Nanobody substitutions against a bacterial histidine phosphatase family protein

The site on this bacterial histidine phosphatase family protein posed a problem of mixed chemistry. Acidic side chains, which are costly to take out of water, lay among the small residues of a helix, a neighboring loop and a strand bearing a tryptophan. A binder had to fit this uneven surface while accommodating its charge.

Target sequence: MELLLVRHGRPERREDTSDPHLNPEGLDQARRVADWLAAEKIDAVWSSPMMRAVQTAEPFAGLAGHEVRRHEGVVEFDRSSGVYIPTEELKRENFAAWQAMAEGGNGVDMGEFQATVVAAMEEIIAAHPGQRVAVFCHGGVINVWAAHVLGIAPRVFFEADYTSINRFMAARSGQRNVLSLNERAHLRG

Starting nanobody (VHH): QVQLVESGGGLVQAGGSLRLSCAASGRIPRLIIMGWYRQAPGKQRELVAAILSSRYPRYGDFVKGRFTISRGNAKNTVYLQMNSLSVEDTAVYYCAATTKAPPYDFWEDEGAYDYWGQGTQVTVSS

Structure prediction before any mutation:
Amino acid sequence: MELLLVRHGRPERREDTSDPHLNPEGLDQARRVADWLAAEKIDAVWSSPMMRAVQTAEPFAGLAGHEVRRHEGVVEFDRSSGVYIPTEELKRENFAAWQAMAEGGNGVDMGEFQATVVAAMEEIIAAHPGQRVAVFCHGGVINVWAAHVLGIAPRVFFEADYTSINRFMAARSGQRNVLSLNERAHLRG
Amino acid sequence: QVQLVESGGGLVQAGGSLRLSCAASGRIPRLIIMGWYRQAPGKQRELVAAILSSRYPRYGDFVKGRFTISRGNAKNTVYLQMNSLSVEDTAVYYCAATTKAPPYDFWEDEGAYDYWGQGTQVTVSS
């Protein structure tokens, strides 16, 4: 089976919630990735229950005739602030805070986070033998799953762009491979 | 092999509080979901609370904000803080756990859990 991990589109910056909706640019990104994936045979759509991920999944799920299935195990690591600052804005405005987040998730046990993500991905893989499945989720989720497949320590080691497509093979033998990371051709033009 | 051991049950007056604990022992894999079920005499066993990792709690509708589930520092212990207890809360309370990550809607399904404790009696007197 093939597992396609799609990062959510650009969210609003919010000072009153940790679960923002997509901004106008993010809604356009969601439409673009939906149009791009429409030519592919995708058999199921899963999403993080966070608003930004669900909203990114909905245009594609609608085109493909799938429900958006939710999985709590692919939610982003907890930033614990009650305020949401998009990761790219945090990097520009406070690089030290961004670096601390990327290395340890603001005190989050990255091993525990990875174990939860891996258990969720394996549940999805087991439910879809021989199928191609899209999972709409988050940069941290994509990173710790990719780190697991590569056999490296769980951390944020690459910047997955908004609505980037990250592809993995999951063989019945138990073998897991990276096919590609950070595909974003649909954002051009 | 995982063994779940409950503690903290007992007799309490209505309006009182109890804190249940459940510890996993043995060769412990990572327990992804831990939780609490209860069974009153003549009733089916029902979900009280479950928690994914240490972050995502789910509560049975009857809880109505009175109970709080949490996990201990080592992640192999789960707690249930029970406040504002009533006689309807009298039951045997069971600890449950799984190494799998079923979706949220399946957390109330007893079949989702691979490990069960022996139970601890909670009795609420009027």

All structures and outcomes here were computed, and none was measured in an assay. Residues are numbered sequentially along each chain, without an antibody numbering scheme. Each candidate was made from, and compared with, the baseline, meaning the best design up to that point.

1. I32P in CDR1 together with R55N in CDR2 was strongly disfavored by the calculation. In the baseline, binder I32 rested on target A119, while binder R55 hydrogen-bonded to the backbone of target E76 and lay against D78. The candidate could not be placed reliably on the target. Proline may have distorted CDR1, and asparagine lacks arginine's reach and charge, but the effects could not be separated.

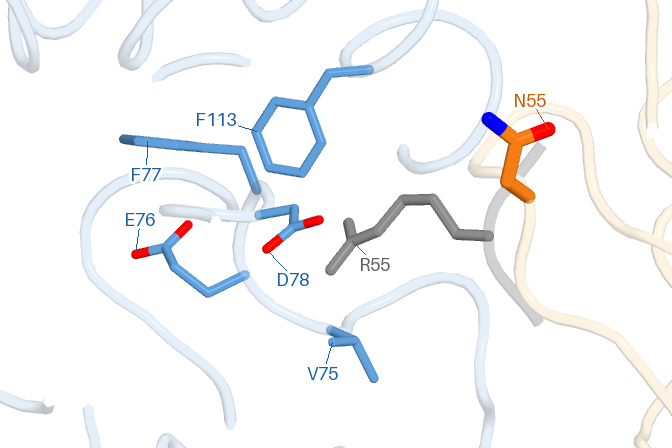
R55N overlaid on the baseline pose near target E76, F77 and D78, with the old side chain gray, the new one orange and target residues blue. Throughout, dashed lines are the polar contacts of just the one model drawn; the text counts only contacts that most of the models share.

2. With R55I in CDR2 and Y104F in CDR3, predicted affinity fell sharply. Binder Y104 had leaned on target E72 and made a backbone hydrogen bond to it, and no dependable complex emerged after the change. Phenylalanine keeps the ring and backbone, whereas an isoleucine side chain cannot replace the hydrogen bond from R55 to target E76. That made R55I the more obvious suspect, although neither substitution was tested alone.

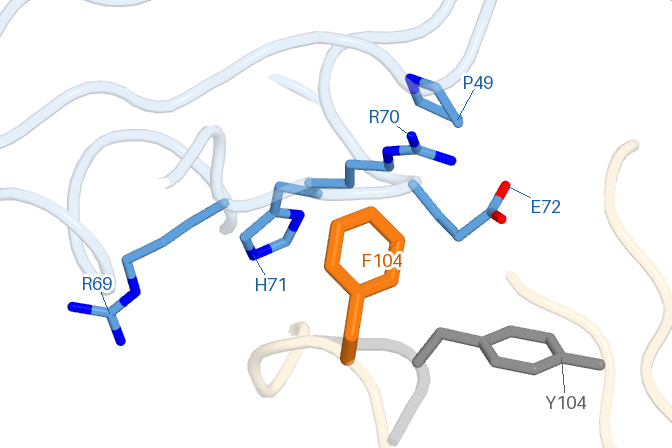
Y104F with target R70, H71 and E72.

3. Y56F in CDR2 was predicted to diminish binding greatly. The binder's tyrosine had sat against target E72 and V75, but the phenylalanine candidate had no well-defined binding position. Only a hydroxyl was removed, which suggested that a polar ring tip mattered beside this acidic loop. The baseline contacts showed no hydrogen bond from that hydroxyl, however, so they did not explain the size of the loss.

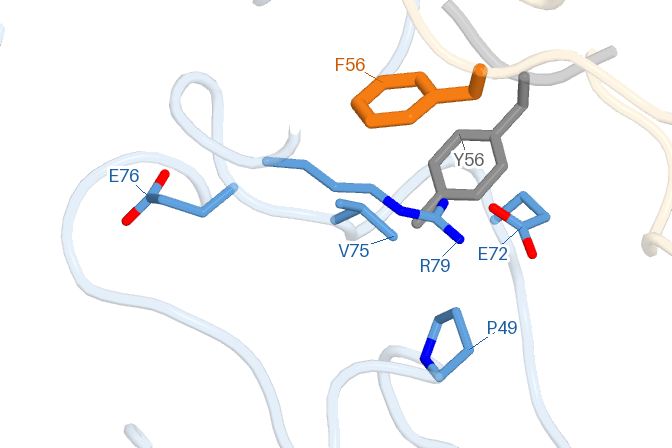
Y56F with target E72, V75, E76 and R79.

4. The calculation heavily disfavored P103S in CDR3. Binder P103 had lain against target W46, and with serine the modelled arrangement became uncertain. Proline offers a nonpolar ring that suits a tryptophan surface, and it also restricts its own backbone. A small, polar, more flexible serine plausibly gave up both benefits.

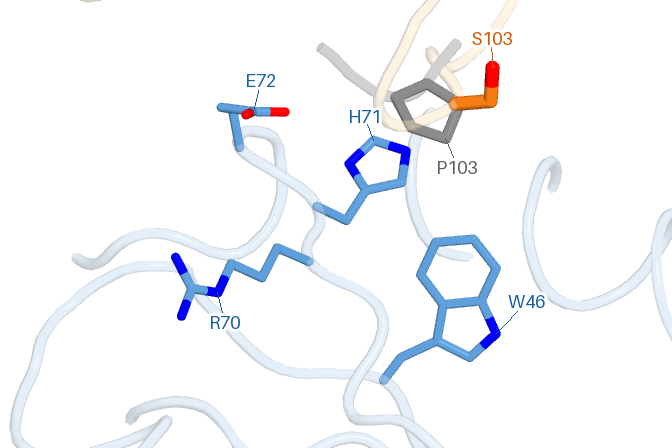
P103S superimposed on the baseline pose, beside target W46 and H71.

5. Predicted affinity fell steeply with R30N in CDR1. Binder R30 had contacted A115 on the target helix, and no trustworthy contacts could be read for asparagine. Arginine's long hydrocarbon stem can cover an alanine methyl group, and its charge may complement the acidic surroundings. The shorter, neutral amide probably did neither as well.

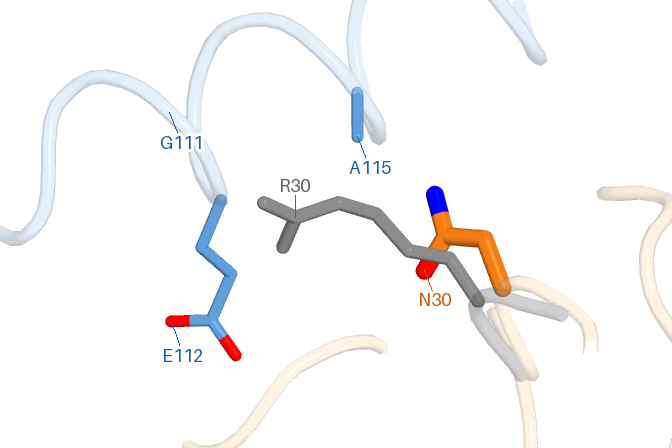
R30N on the baseline pose, near target G111, E112 and A115.

6. Combining R55S in CDR2 with A101I in CDR3 was predicted to diminish binding severely. Binder A101 had nestled against target A119 and formed a backbone hydrogen bond to H71. The candidate lacked a credible bound orientation. Isoleucine may have crowded that close approach, while serine was probably too short to reach target E76 and D78 as R55 had. Either could have accounted for the result.

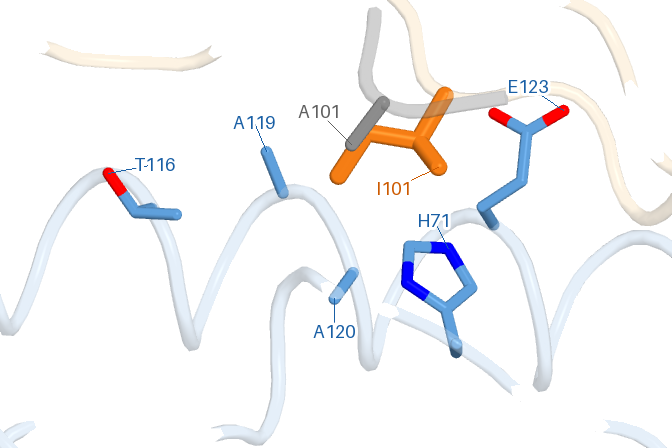
A101I overlaid on the baseline pose among target H71, A119, A120 and E123.

7. A101P alone was strongly disfavored by the calculation. The contacts of binder A101 with target H71 and A119 gave way to an unreliable model of the complex. Proline has no backbone NH and permits few backbone angles, so it may have disrupted the hydrogen bond to H71. It also placed a third consecutive proline in this stretch of CDR3, which could have reshaped the loop.

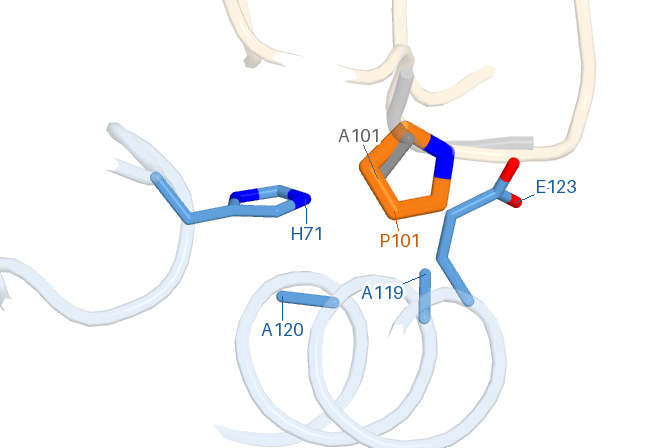
A101P on the baseline pose, with target H71, A119 and A120.

8. R30H in CDR1 brought a large fall in predicted affinity. Where arginine had covered target A115, histidine left the binder without a convincing placement. Its ring is shorter, stiffer and mostly uncharged at neutral pH. Taken with R30N, this suggested that polarity alone was insufficient, and that the position needed length, positive charge or both.

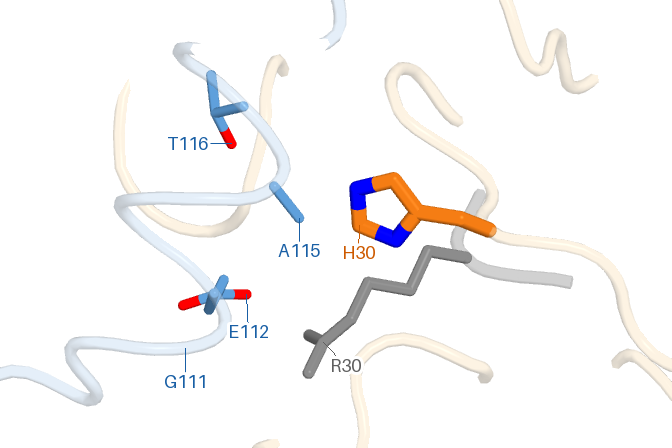
R30H superimposed on the baseline pose near target E112, A115 and T116.

9. K100R in CDR3 brought a large rise in predicted affinity. The binder's lysine had only grazed target E123, whereas arginine settled against it and formed a salt bridge. Both side chains are positive, so the gain probably came from geometry: arginine reaches slightly farther, and its flat guanidinium group pairs well with a carboxylate. This candidate became the baseline, carrying K100R forward.

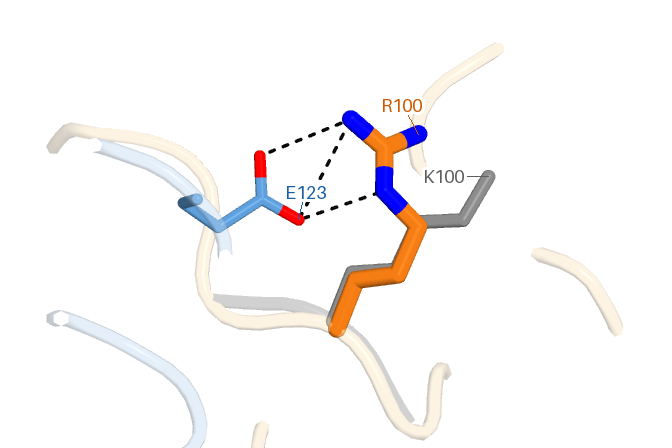
K100R beside target E123.

10. I33T in CDR1 together with R58K in CDR2 was favored by the calculation. Neither binder position held a persistent target contact before or after. Elsewhere, binder S53 switched its hydrogen bond from target E112 to T116, binder R55 lost a contact with target F77, and binder Y104 lost its backbone hydrogen bond to target E72. The loops may have settled differently, but these shifts did not clearly explain the gain or assign it to either substitution. Both joined K100R in the new baseline.

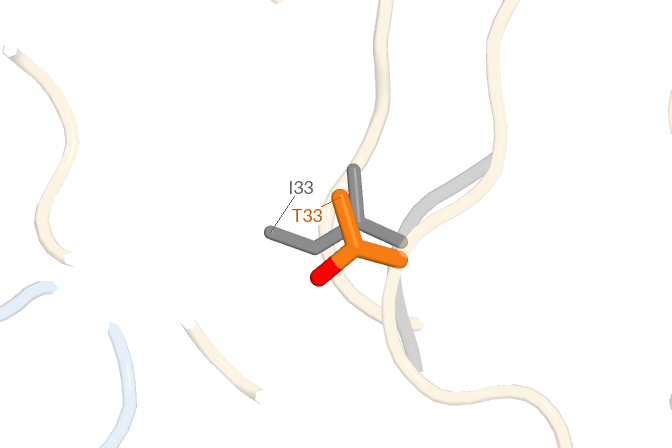
I33T, with no target residue close enough to be drawn.

11. The pair Y56A in CDR2 and Y104A in CDR3 was predicted to diminish binding greatly. Both binder tyrosines had pressed against target E72, with Y56 also meeting V75, and the alanine candidate could not be positioned with confidence. Methyl groups presumably left much of that loop surface uncovered. The individual cost of losing each ring remained unknown.

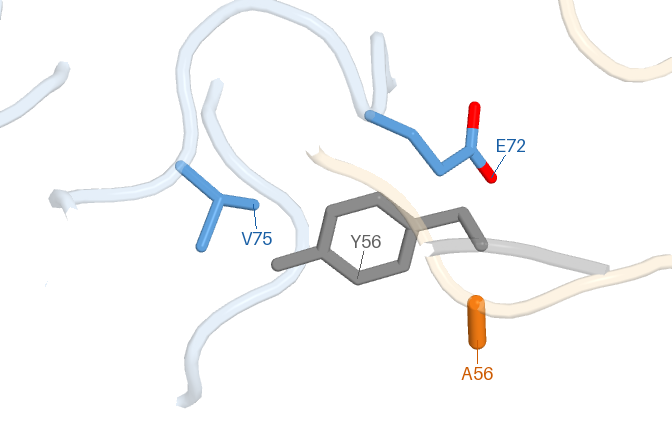
Y56A overlaid on the baseline pose beside target E72 and V75.

12. With R30W in CDR1 and P102S in CDR3, predicted affinity fell far below the baseline. Binder R30 had rested on target A115, while binder P102 only brushed target H71 and E123. No reliable complex was obtained. Tryptophan supplies bulk without arginine's charge or flexibility, and serine may have loosened CDR3, but their contributions were confounded.

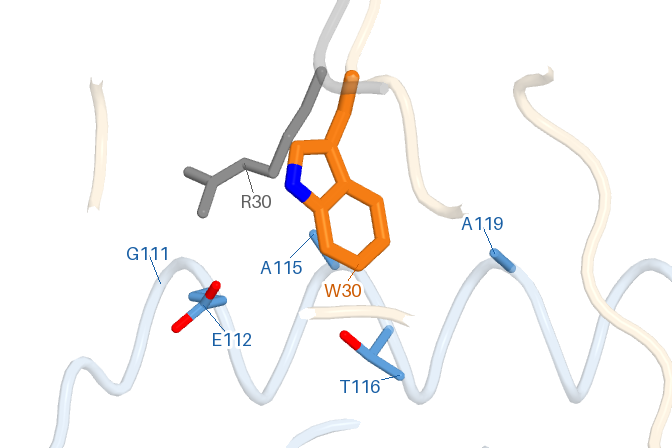
R30W on the baseline pose, with target E112, A115, T116 and A119.

13. P102L in CDR3 was disfavored by the calculation. Leucine kept a marginal contact with target H71 and lost the proline's glancing contact with E123, which binder P103 now lay against. Because P102 touched so little of the target, its value more likely lay in shaping the loop between binder A101 and P103.

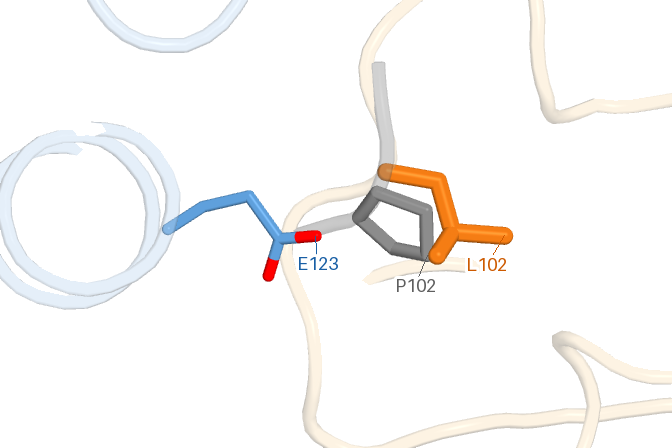
P102L near target E123.

14. The calculation strongly disfavored R30Q in CDR1 combined with P102S in CDR3. The model was too uncertain to show what replaced the contact of binder R30 with target A115, or the light touch of P102 on target H71 and E123. Glutamine retains some of arginine's length but none of its charge, so the loss fitted the other substitutions at position 30. P102S was never tested alone, however, and may have contributed.

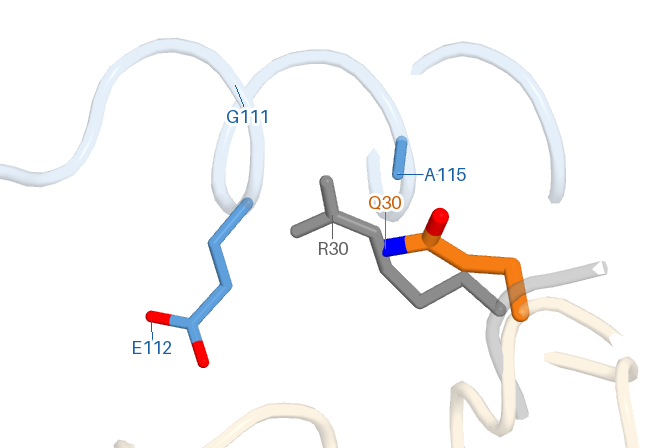
R30Q with target G111, E112 and A115.

15. Y104H in CDR3 left predicted affinity essentially unchanged. Histidine lay against target E72, as tyrosine had, and restored the backbone hydrogen bond to it. Binder S53 also gained a hydrogen bond to target E112 and closer packing with T116. A smaller polar ring thus seemed adequate here, although the added contacts brought no clear net benefit. The baseline kept Y104.

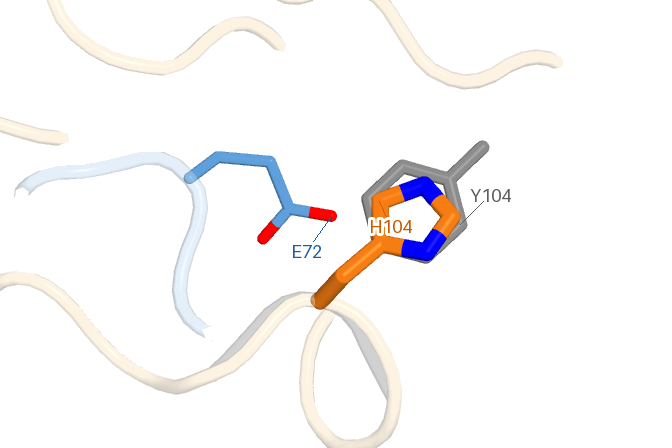
Y104H beside target E72.

The best design overall was candidate 10, which carried I33T, R58K and K100R. Its predicted affinity was far above that of the start, and its interface was modelled with confidence.

Final nanobody: QVQLVESGGGLVQAGGSLRLSCAASGRIPRLITMGWYRQAPGKQRELVAAILSSRYPKYGDFVKGRFTISRGNAKNTVYLQMNSLSVEDTAVYYCAATTRAPPYDFWEDEGAYDYWGQGTQVTVSS

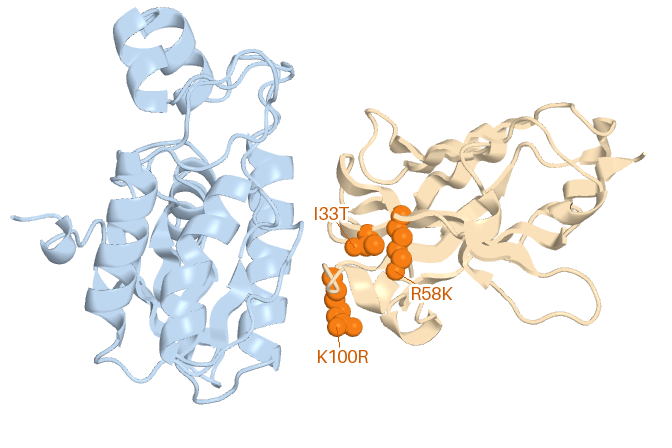
The whole final complex, with the target pale blue, the binder pale orange and the side chains changed by I33T, R58K and K100R as orange spheres.

The predictions favored a binder that met this acidic site with long, positive side chains. The clearest case was arginine at binder position 100, which paired with target E123 and far outperformed lysine. Arginine was also preferred at position 30, over target A115. Binder R55, beside target E76 and D78, appeared worth keeping, though it was only replaced alongside other substitutions. In the final model, binder S53 and S54 added hydrogen bonds to target T116 and E112, respectively, and framework K75 formed a salt bridge with target D109.

Between these polar contacts, the predictions favored a close fit: binder I32 on the target helix, a small A101 with its backbone bonded to target H71, P103 against target W46, and P102 probably holding the loop's shape. Around target E72, binder position 56 preferred tyrosine with its hydroxyl, while position 104 accepted tyrosine or histidine. Binder T33 and K58 were favored as a pair, without steady target contact. On this computed evidence, the changes to avoid were shortening or neutralizing the interface arginines, replacing the CDR3 prolines, removing the Y56 hydroxyl, and putting proline, or possibly a bulky side chain, at position 101.